Designing a minibinder against the terminase small subunit

The target is a terminase small subunit, part of the machinery that many bacteriophages use to package their DNA. The binding site is a mostly helical surface, where hydrophobic side chains lie among charged and polar ones.

Target sequence: MSFMQLKEGKELITARNKIEKDLKQQLKDKNLTSPIYEDRVNAYLYYWDMEQNLLRDINERGFYVEYDNGGGQKGTRKNDSALLLQKYTKQAMDILQFLSLKPPSEVKNTGSELHDPAL

Starting binder, 79 residues: SSSSESERQAQEALKEVQKYYIELLKFLEEDDGGDEDEDEWWDKFFKSKKKMHQAVYRLVYIMNDSDDDDDDDDDDEDD

Predicted complex (target, then binder):
Amino acid sequence: MSFMQLKEGKELITARNKIEKDLKQQLKDKNLTSPIYEDRVNAYLYYWDMEQNLLRDINERGFYVEYDNGGGQKGTRKNDSALLLQKYTKQAMDILQFLSLKPPSEVKNTGSELHDPAL
Amino acid sequence: SSSSESERQAQEALKEVQKYYIELLKFLEEDDGGDEDEDEWWDKFFKSKKKMHQAVYRLVYIMNDSDDDDDDDDDDEDD
Repeated sequence: MSFMQLKEGKELITARNKIEKDLKQQLKDKNLTSPIYEDRVNAYLYYWDMEQNLLRDINERGFYVEYDNGGGQKGTRKNDSALLLQKYTKQAMDILQFLSLKPPSEVKNTGSELHDPAL
Repeated sequence: SSSSESERQAQEALKEVQKYYIELLKFLEEDDGGDEDEDEWWDKFFKSKKKMHQAVYRLVYIMNDSDDDDDDDDDDEDD
């Protein structure tokens, strides 16, 4: 296992708990207590876990993997874990940006007044 | 071969991803400081994740730029 520190479960749990605690504390400090914010923290932690799993897969299987359609080796293809890792790190960044509190300045007024909420 | 060089470059990019992951863990351990301004805490955390994402983007770019097996598209999404 060359991934630098797929730390033991205990250390991974400690880091996760620290992230969760810090994120929740920051939200609490900003008085953002709606359940949607806690849901976003949980989503970030999910992506954090997925990122670790994807990195491990890349270390174990490499960047190109054999694909086998049941009859023999047809060839190689890119390991999808790298593509998913790119997607998940982007999602995690988007969640952090959302939690860091700057709603896009353009949305400030469009949501509640201009459109009849009866829709 | 050039495929071997591309894999070496991809490995270097992967090491960068791991580097920024390690730096994030060190930030979490040392954030003891805890007294930092809230905005600086978010900025550091987001910056670390952004650097990680940039390294992942480079990794995928290297994997795609090899070109040697771009024929994988044969069944994009025929399903």

The structures and binding effects described here all come from computation, not measurement.

The binder lays two helices against the site. The first runs from target Phe63 past Trp48 to Ile19, and the second returns from target Gln26 past Leu96 and Met93 to Ala82. Each variant is made from the best design so far, called the parent, and compared with it. All substitutions are in the binder.

In the binder's second helix, Phe46 rests against target Met93, Leu96 and Gln97. True or false: p.Phe46Val is predicted to bind better than the parent? False, the two tie. Valine keeps only the Leu96 contact, which suggests that the ring's extra reach adds little. The parent stays as it is, as it does after any tie.

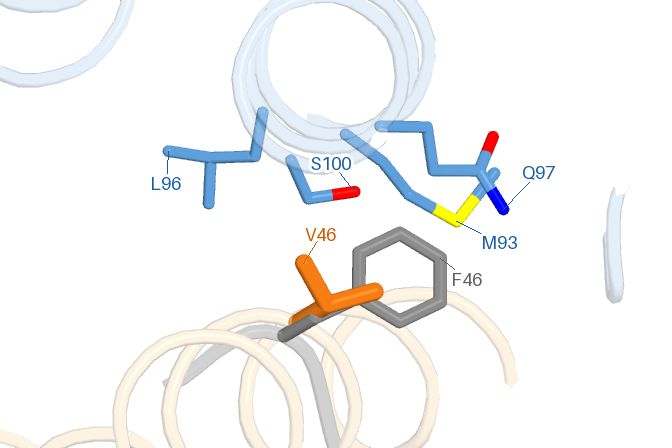
Binder p.Phe46Val, with the old side chain in gray, the new one in orange, and target Met93, Leu96 and Gln97 in blue. Only one of the repeated predictions is pictured each time, with dashes for its possible hydrogen bonds; the text counts only contacts that most of the models share.

One turn along, binder Lys49 forms a salt bridge with target Glu51 and touches Tyr44, Ala92, Met93 and Leu96. Does predicted binding drop with p.Lys49Arg? No, it climbs. Arginine keeps the salt bridge, still lies against Tyr44 and Leu96, and adds a hydrogen bond to Tyr44. Its broad guanidinium group probably serves two polar partners better than lysine's single amine can. This variant becomes the parent.

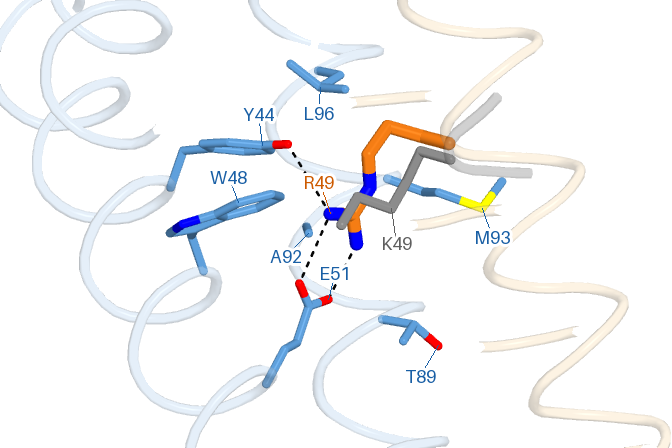
Binder p.Lys49Arg among target Tyr44, Trp48, Glu51 and Leu96.

In the first helix, binder Gln11 touches target Phe63, and binder Gln18 touches target Phe3. Is p.Gln11Val with p.Gln18Phe a predicted gain, loss or wash? A loss. Valine shifts to Phe3, while the new phenylalanine reaches target Phe3, Met4, Leu6, Leu55 and Asn59. More hydrophobic contact is evidently no guarantee of improvement, and the contacts don't reveal which substitution is responsible.

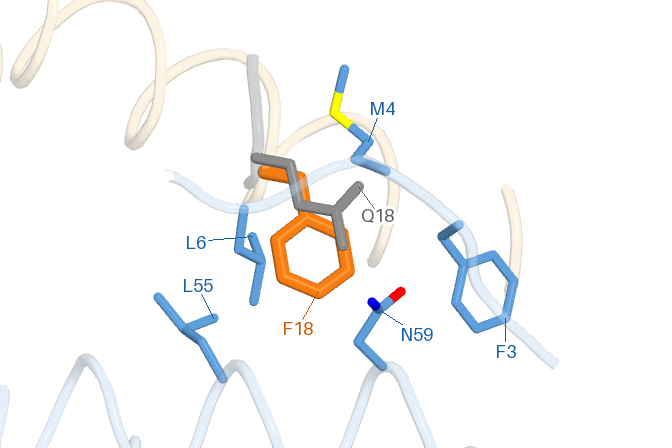
Binder p.Gln18Phe with target Phe3, Met4, Leu6, Leu55 and Asn59.

The next variant combines p.Leu25Ile, p.Asp31Asn and p.Asp67Ala. Leu25, in the first helix, meets target Lys7, Ala15 and Trp48, while the two loop aspartates have no stable partner. Would it outperform the parent in the model? Yes, it would. Ile25 meets target Leu6, Ala15 and Trp48, and backbone hydrogen bonds now link Asn31 to target Lys18 and binder Gly33 to target Asp22 and Gln26. Shedding negative charge may help the acidic loop between the helices settle near Asp22, though no substitution is tested alone. All three are carried forward.

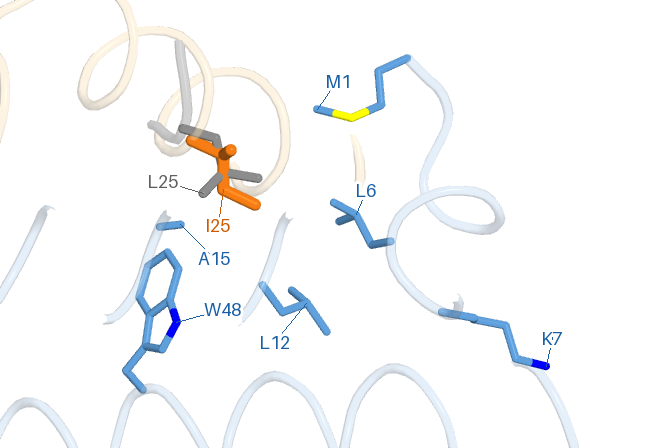
Binder p.Leu25Ile beside target Leu6, Lys7, Ala15 and Trp48.

Now judge p.Leu28Trp, p.Phe46Ile and p.Val56Phe together. Leu28 touches target Ile19 and has a backbone hydrogen bond to Lys18, Phe46 leans on target Met93, and Val56 sits against target Leu85 and Gln86. Does predicted binding drop? Yes, steeply. The binder can no longer be placed reliably on the target, so there are no new contacts to interpret. Crowding by the two added rings is plausible but unproven.

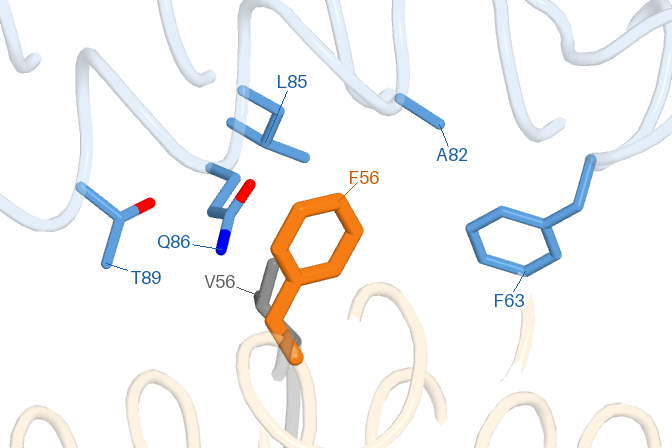
Binder p.Val56Phe with target Ala82, Leu85, Gln86 and Thr89.

In the binder's connecting loop, Gly33 makes backbone hydrogen bonds to target Asp22 and Gln26, while binder Phe46 still touches target Met93. What is the prediction for p.Gly33Ala with p.Phe46Asp: gain, loss or wash? A wash. Alanine touches both of glycine's partners and keeps the bond to Gln26. Aspartate only grazes target Leu96 and Gln97, another sign that position 46 contributes little.

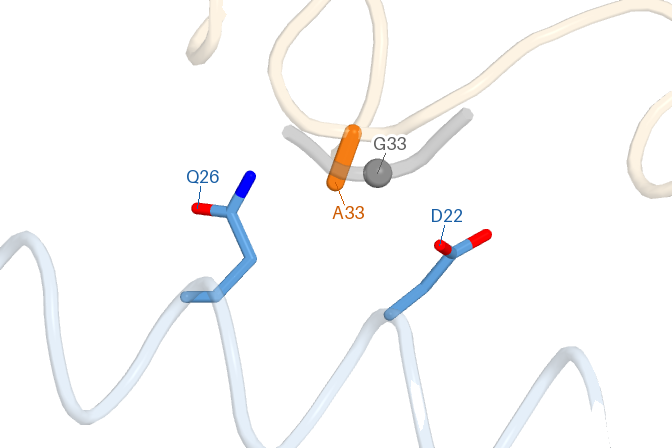
Binder p.Gly33Ala next to target Asp22 and Gln26.

The substitution p.Val56Ile adds one carbon where the second helix meets target Leu85 and Gln86. True or false: it improves modelled binding? False, the two designs come out level. Isoleucine keeps Leu85 and trades Gln86 for target Thr89. There seems to be room for a slightly larger branched side chain, but no reward for it.

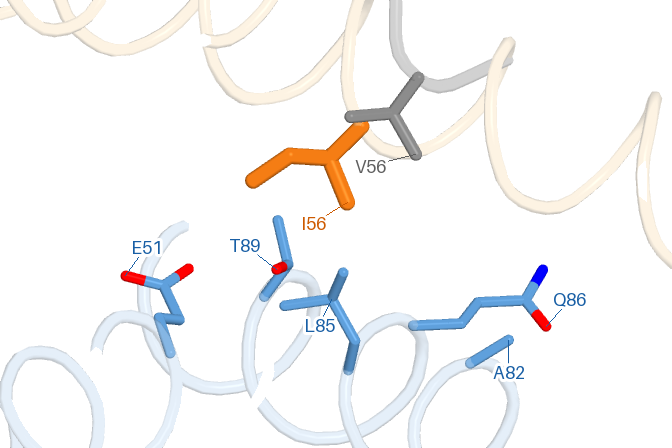
Binder p.Val56Ile facing target Leu85, Gln86 and Thr89.

Binder Gln18 lies against target Phe3, and binder Lys50 only brushes target Met93. Does computed binding fall with p.Gln18Pro and p.Lys50Asp? Yes, by a wide margin. The new residues make much the same contacts, but binder Ile25 loses target Trp48, and binder Arg49 loses its hydrogen bond to target Tyr44. Proline lacks the backbone NH that a helix relies on and may distort the first helix, although the charge reversal at 50 could also contribute.

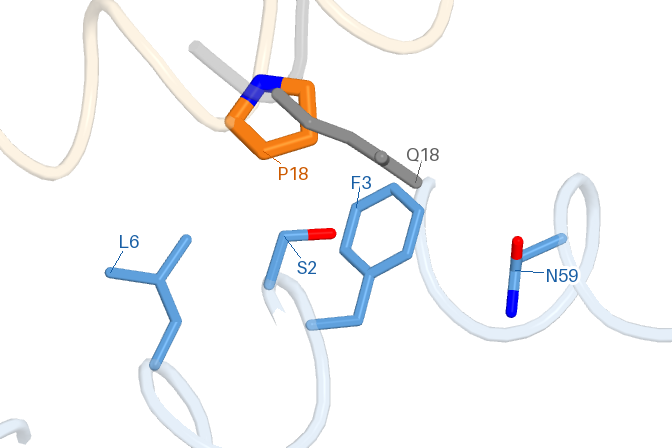
Binder p.Gln18Pro near target Ser2, Phe3, Leu6 and Asn59.

Another variant pairs p.Gln18Phe with p.Glu38Lys. Gln18 touches target Phe3, and Glu38, early in the second helix, forms a salt bridge with target Lys30. Predicted gain, loss or wash? A wash. Phenylalanine contacts target Phe3 and Leu55, and lysine finds a replacement salt bridge with target Asp29. This casts some suspicion on p.Gln11Val in the earlier loss, though the two substitutions here could be offsetting each other.

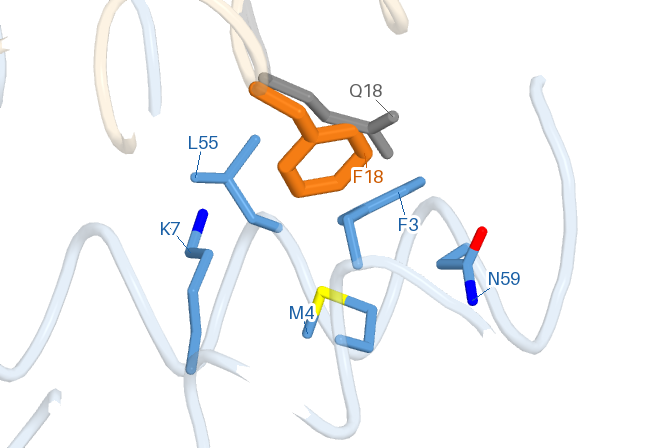
Binder p.Gln18Phe with target Phe3, Met4, Lys7 and Leu55.

With p.Val56Lys, a charge replaces the small hydrophobic group beside target Leu85 and Gln86. Is this expected to outperform the parent? No, it is expected to underperform. Lysine touches target Leu85 and Thr89 and even makes a salt bridge with Glu51, but the binder's first helix loses contacts with target Ala15, Trp48 and Ile58. The bridge may not repay the cost of drawing a charge out of water and placing it against a leucine.

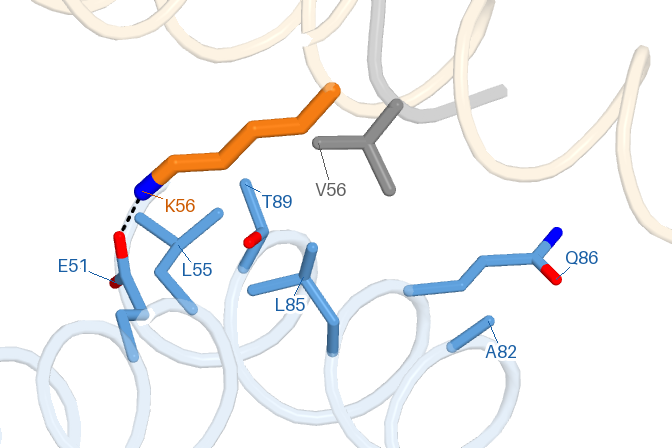
Binder p.Val56Lys among target Glu51, Leu85, Gln86 and Thr89.

Consider p.Asp32Pro, p.Phe45His and p.Ser66Ala. In the binder's loops, Asp32 sits near the like charge of target Asp22, and Ser66 skims target Tyr64. Phe45, in the second helix, presses against target Tyr44 and Leu96. Does predicted binding drop? No, it holds steady. Histidine keeps both neighbors and hydrogen-bonds to Tyr44, while proline and alanine make only glancing contact. The connecting loop loses backbone bonds to target Lys18 and Gln26, perhaps cancelling any relief from charge repulsion.

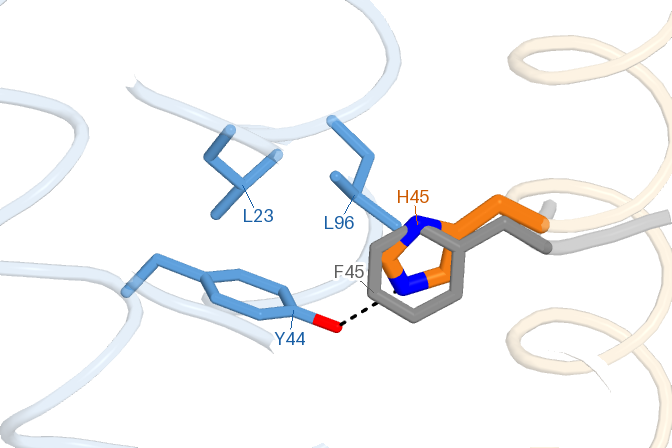
Binder p.Phe45His beside target Leu23, Tyr44 and Leu96.

Toward opposite ends of the second helix, Trp41 covers target Asp22, Leu23 and Gln26, and Asn64 hydrogen-bonds to target Lys78. Do p.Trp41Phe and p.Asn64Asp add up to a computed gain, loss or wash? A wash. The smaller ring contacts target Lys18 instead, and aspartate forms a salt bridge with Lys78. Either both changes are mild or their effects balance.

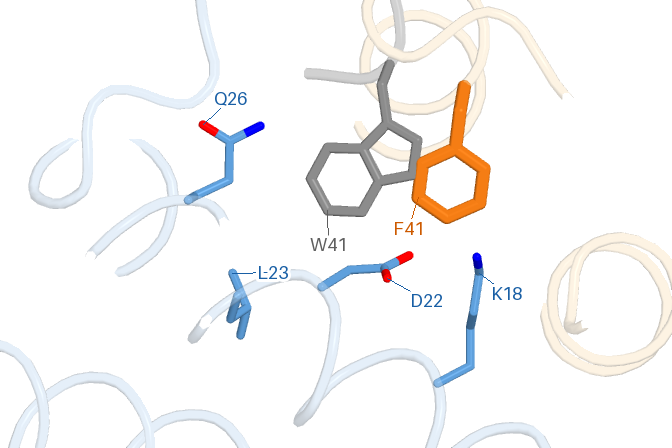
Binder p.Trp41Phe with target Lys18, Asp22, Leu23 and Gln26.

Next come p.Ile22Leu, p.Leu59Ala and p.Asn64Phe. Ile22 lightly touches the target's N-terminal segment, Leu59 rests on target Phe63, and Asn64 bonds to target Lys78. True or false: the trio beats the parent in predicted binding? False, it is a tie. Leu22 remains peripheral, Ala59 has no lasting contact, and Phe64 lies against target Lys78 and Leu83. The new packing may make up for what is removed.

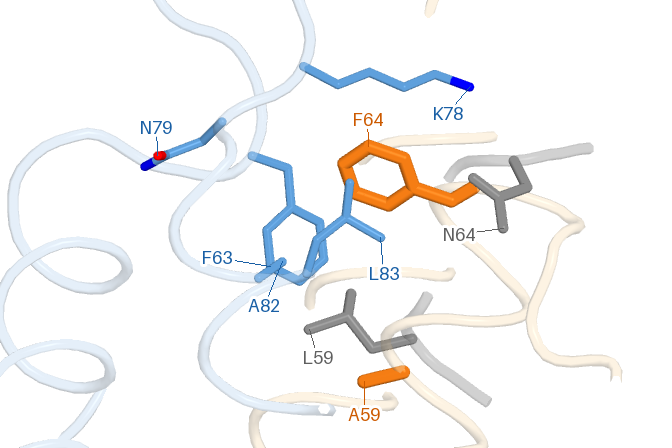
Binder p.Asn64Phe and p.Leu59Ala near target Phe63, Lys78 and Leu83.

Back in the first helix, Gln11 contacts target Phe63, and Leu24 contacts target Trp48. Does modelled binding weaken with p.Gln11Thr and p.Leu24Asn? No, it stays about the same. Threonine just reaches target Phe3 and Phe63, and asparagine finds no consistent partner. Neither original contact looks essential, so losing Phe63 is unlikely by itself to explain the setback in the variant with valine at 11.

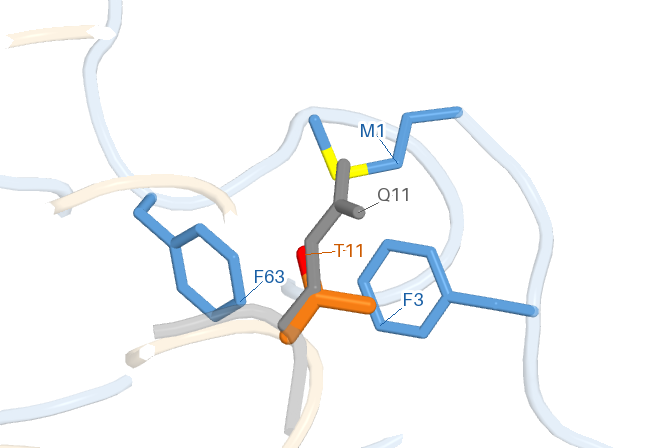
Binder p.Gln11Thr with target Met1, Phe3 and Phe63.

In the second helix, Glu38 has its salt bridge to target Lys30, while His53 hydrogen-bonds to target Thr89 and touches Lys90 and Met93. A quick check on p.Glu38Ile with p.His53Ala: predicted gain, loss or wash? A gain. Isoleucine lies along target Asp29 and Lys30, with a backbone hydrogen bond to Gln26, and alanine keeps only Met93. Contacts shift on the first helix too, where binder Tyr21 gains a hydrogen bond to target Ser2. Exposed polar interactions are often worth little, and a smaller residue at 53 may let the helix seat better, but the credit belongs to the pair. Both join the parent.

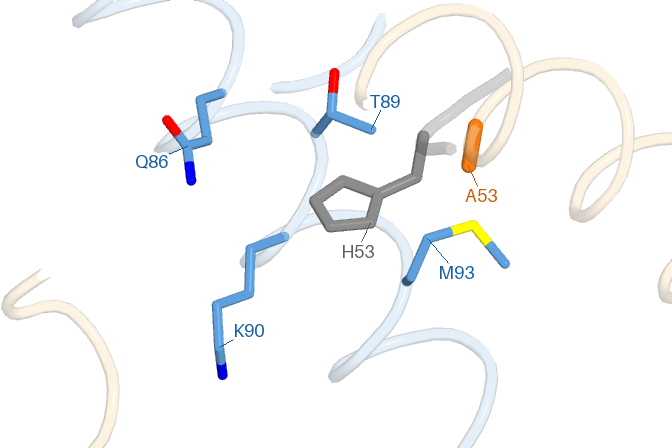
Binder p.His53Ala opposite target Thr89, Lys90 and Met93.

Take p.Leu28Asp, p.Ile38Ser and p.Val56Leu. In the new parent, Leu28 touches target Lys18 and Ile19, Ile38 touches target Asp29 and Lys30, and Val56 touches target Leu85 and Thr89. Would this variant be predicted to bind better? No, it falls short. Aspartate gains a salt bridge to Lys18 but sits near negatively charged target Asp22. Serine hydrogen-bonds to target Gln26 while giving up isoleucine's packing, and leucine meets target Leu85 and Gln86. Charge repulsion and lost hydrophobic surface are both plausible causes.

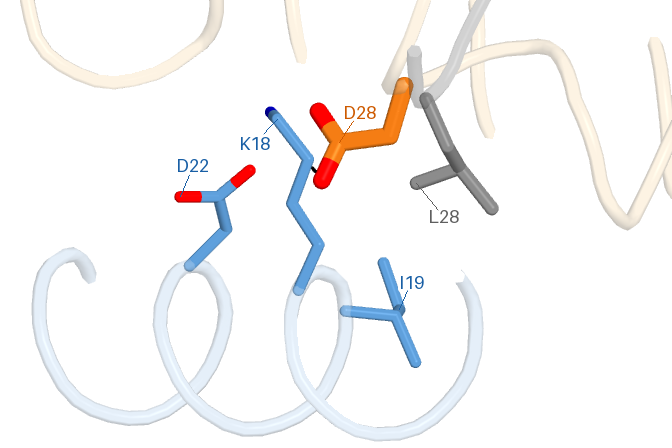
Binder p.Leu28Asp beside target Lys18, Ile19 and Asp22.

On the first helix, Ala10 touches target Phe63, and Ile22 now rests on target Met4. Does predicted binding drop with p.Ala10Met and p.Ile22Asn? No, it holds steady. Methionine extends to target Tyr64 as well as Phe63, while asparagine lets go of Met4, possibly an even trade. The parent is kept.

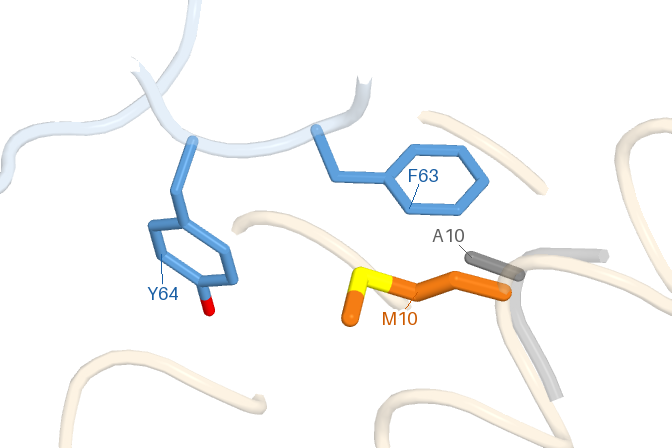
Binder p.Ala10Met next to target Phe63 and Tyr64.

The best design overall carries p.Leu25Ile, p.Asp31Asn, p.Glu38Ile, p.Lys49Arg, p.His53Ala and p.Asp67Ala. Its predicted binding is far better than that of the starting design, and its interface is modelled with confidence.

Final sequence: SSSSESERQAQEALKEVQKYYIELIKFLEENDGGDEDIDEWWDKFFKSRKKMAQAVYRLVYIMNDSADDDDDDDDDEDD

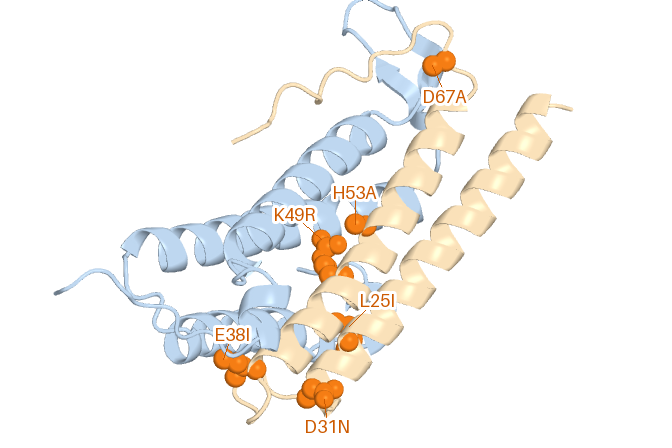
The whole final complex, with the target in pale blue, the binder in pale orange, and side chains that differ from the start as orange spheres.

What does this target want from a binder? The predictions most clearly favor arginine at binder position 49, where it can engage both target Glu51 and Tyr44. They also favor isoleucine at 38 together with alanine at 53, and the combination of Ile25, Asn31 and Ala67, which comes with backbone hydrogen bonds from the connecting loop to target Lys18, Asp22 and Gln26.

Hydrophobic side chains carry much of the remaining modelled interface. Binder Trp41, Trp42 and Phe45 gather around target Leu23, binder Tyr21 meets target Phe3, Met4 and Trp48, and binder Leu28 covers target Ile19. Binder Val60 and Met63 sit by target Ala82, and position 56 suits valine or isoleucine against target Leu85. Tyr21, Trp42, Val60 and Met63 are never varied, so their importance is inferred from contacts alone. Position 46 is permissive, and other rings at 41 and 45 are tolerated in the combinations tried.

The predictions argue against lysine at 56. Less certainly, because the substitutions come in groups, they disfavor proline at 18 with aspartate at 50, bulky rings at 28 and 56, valine at 11 with phenylalanine at 18, and small polar replacements for the hydrophobic residues at 28 and 38.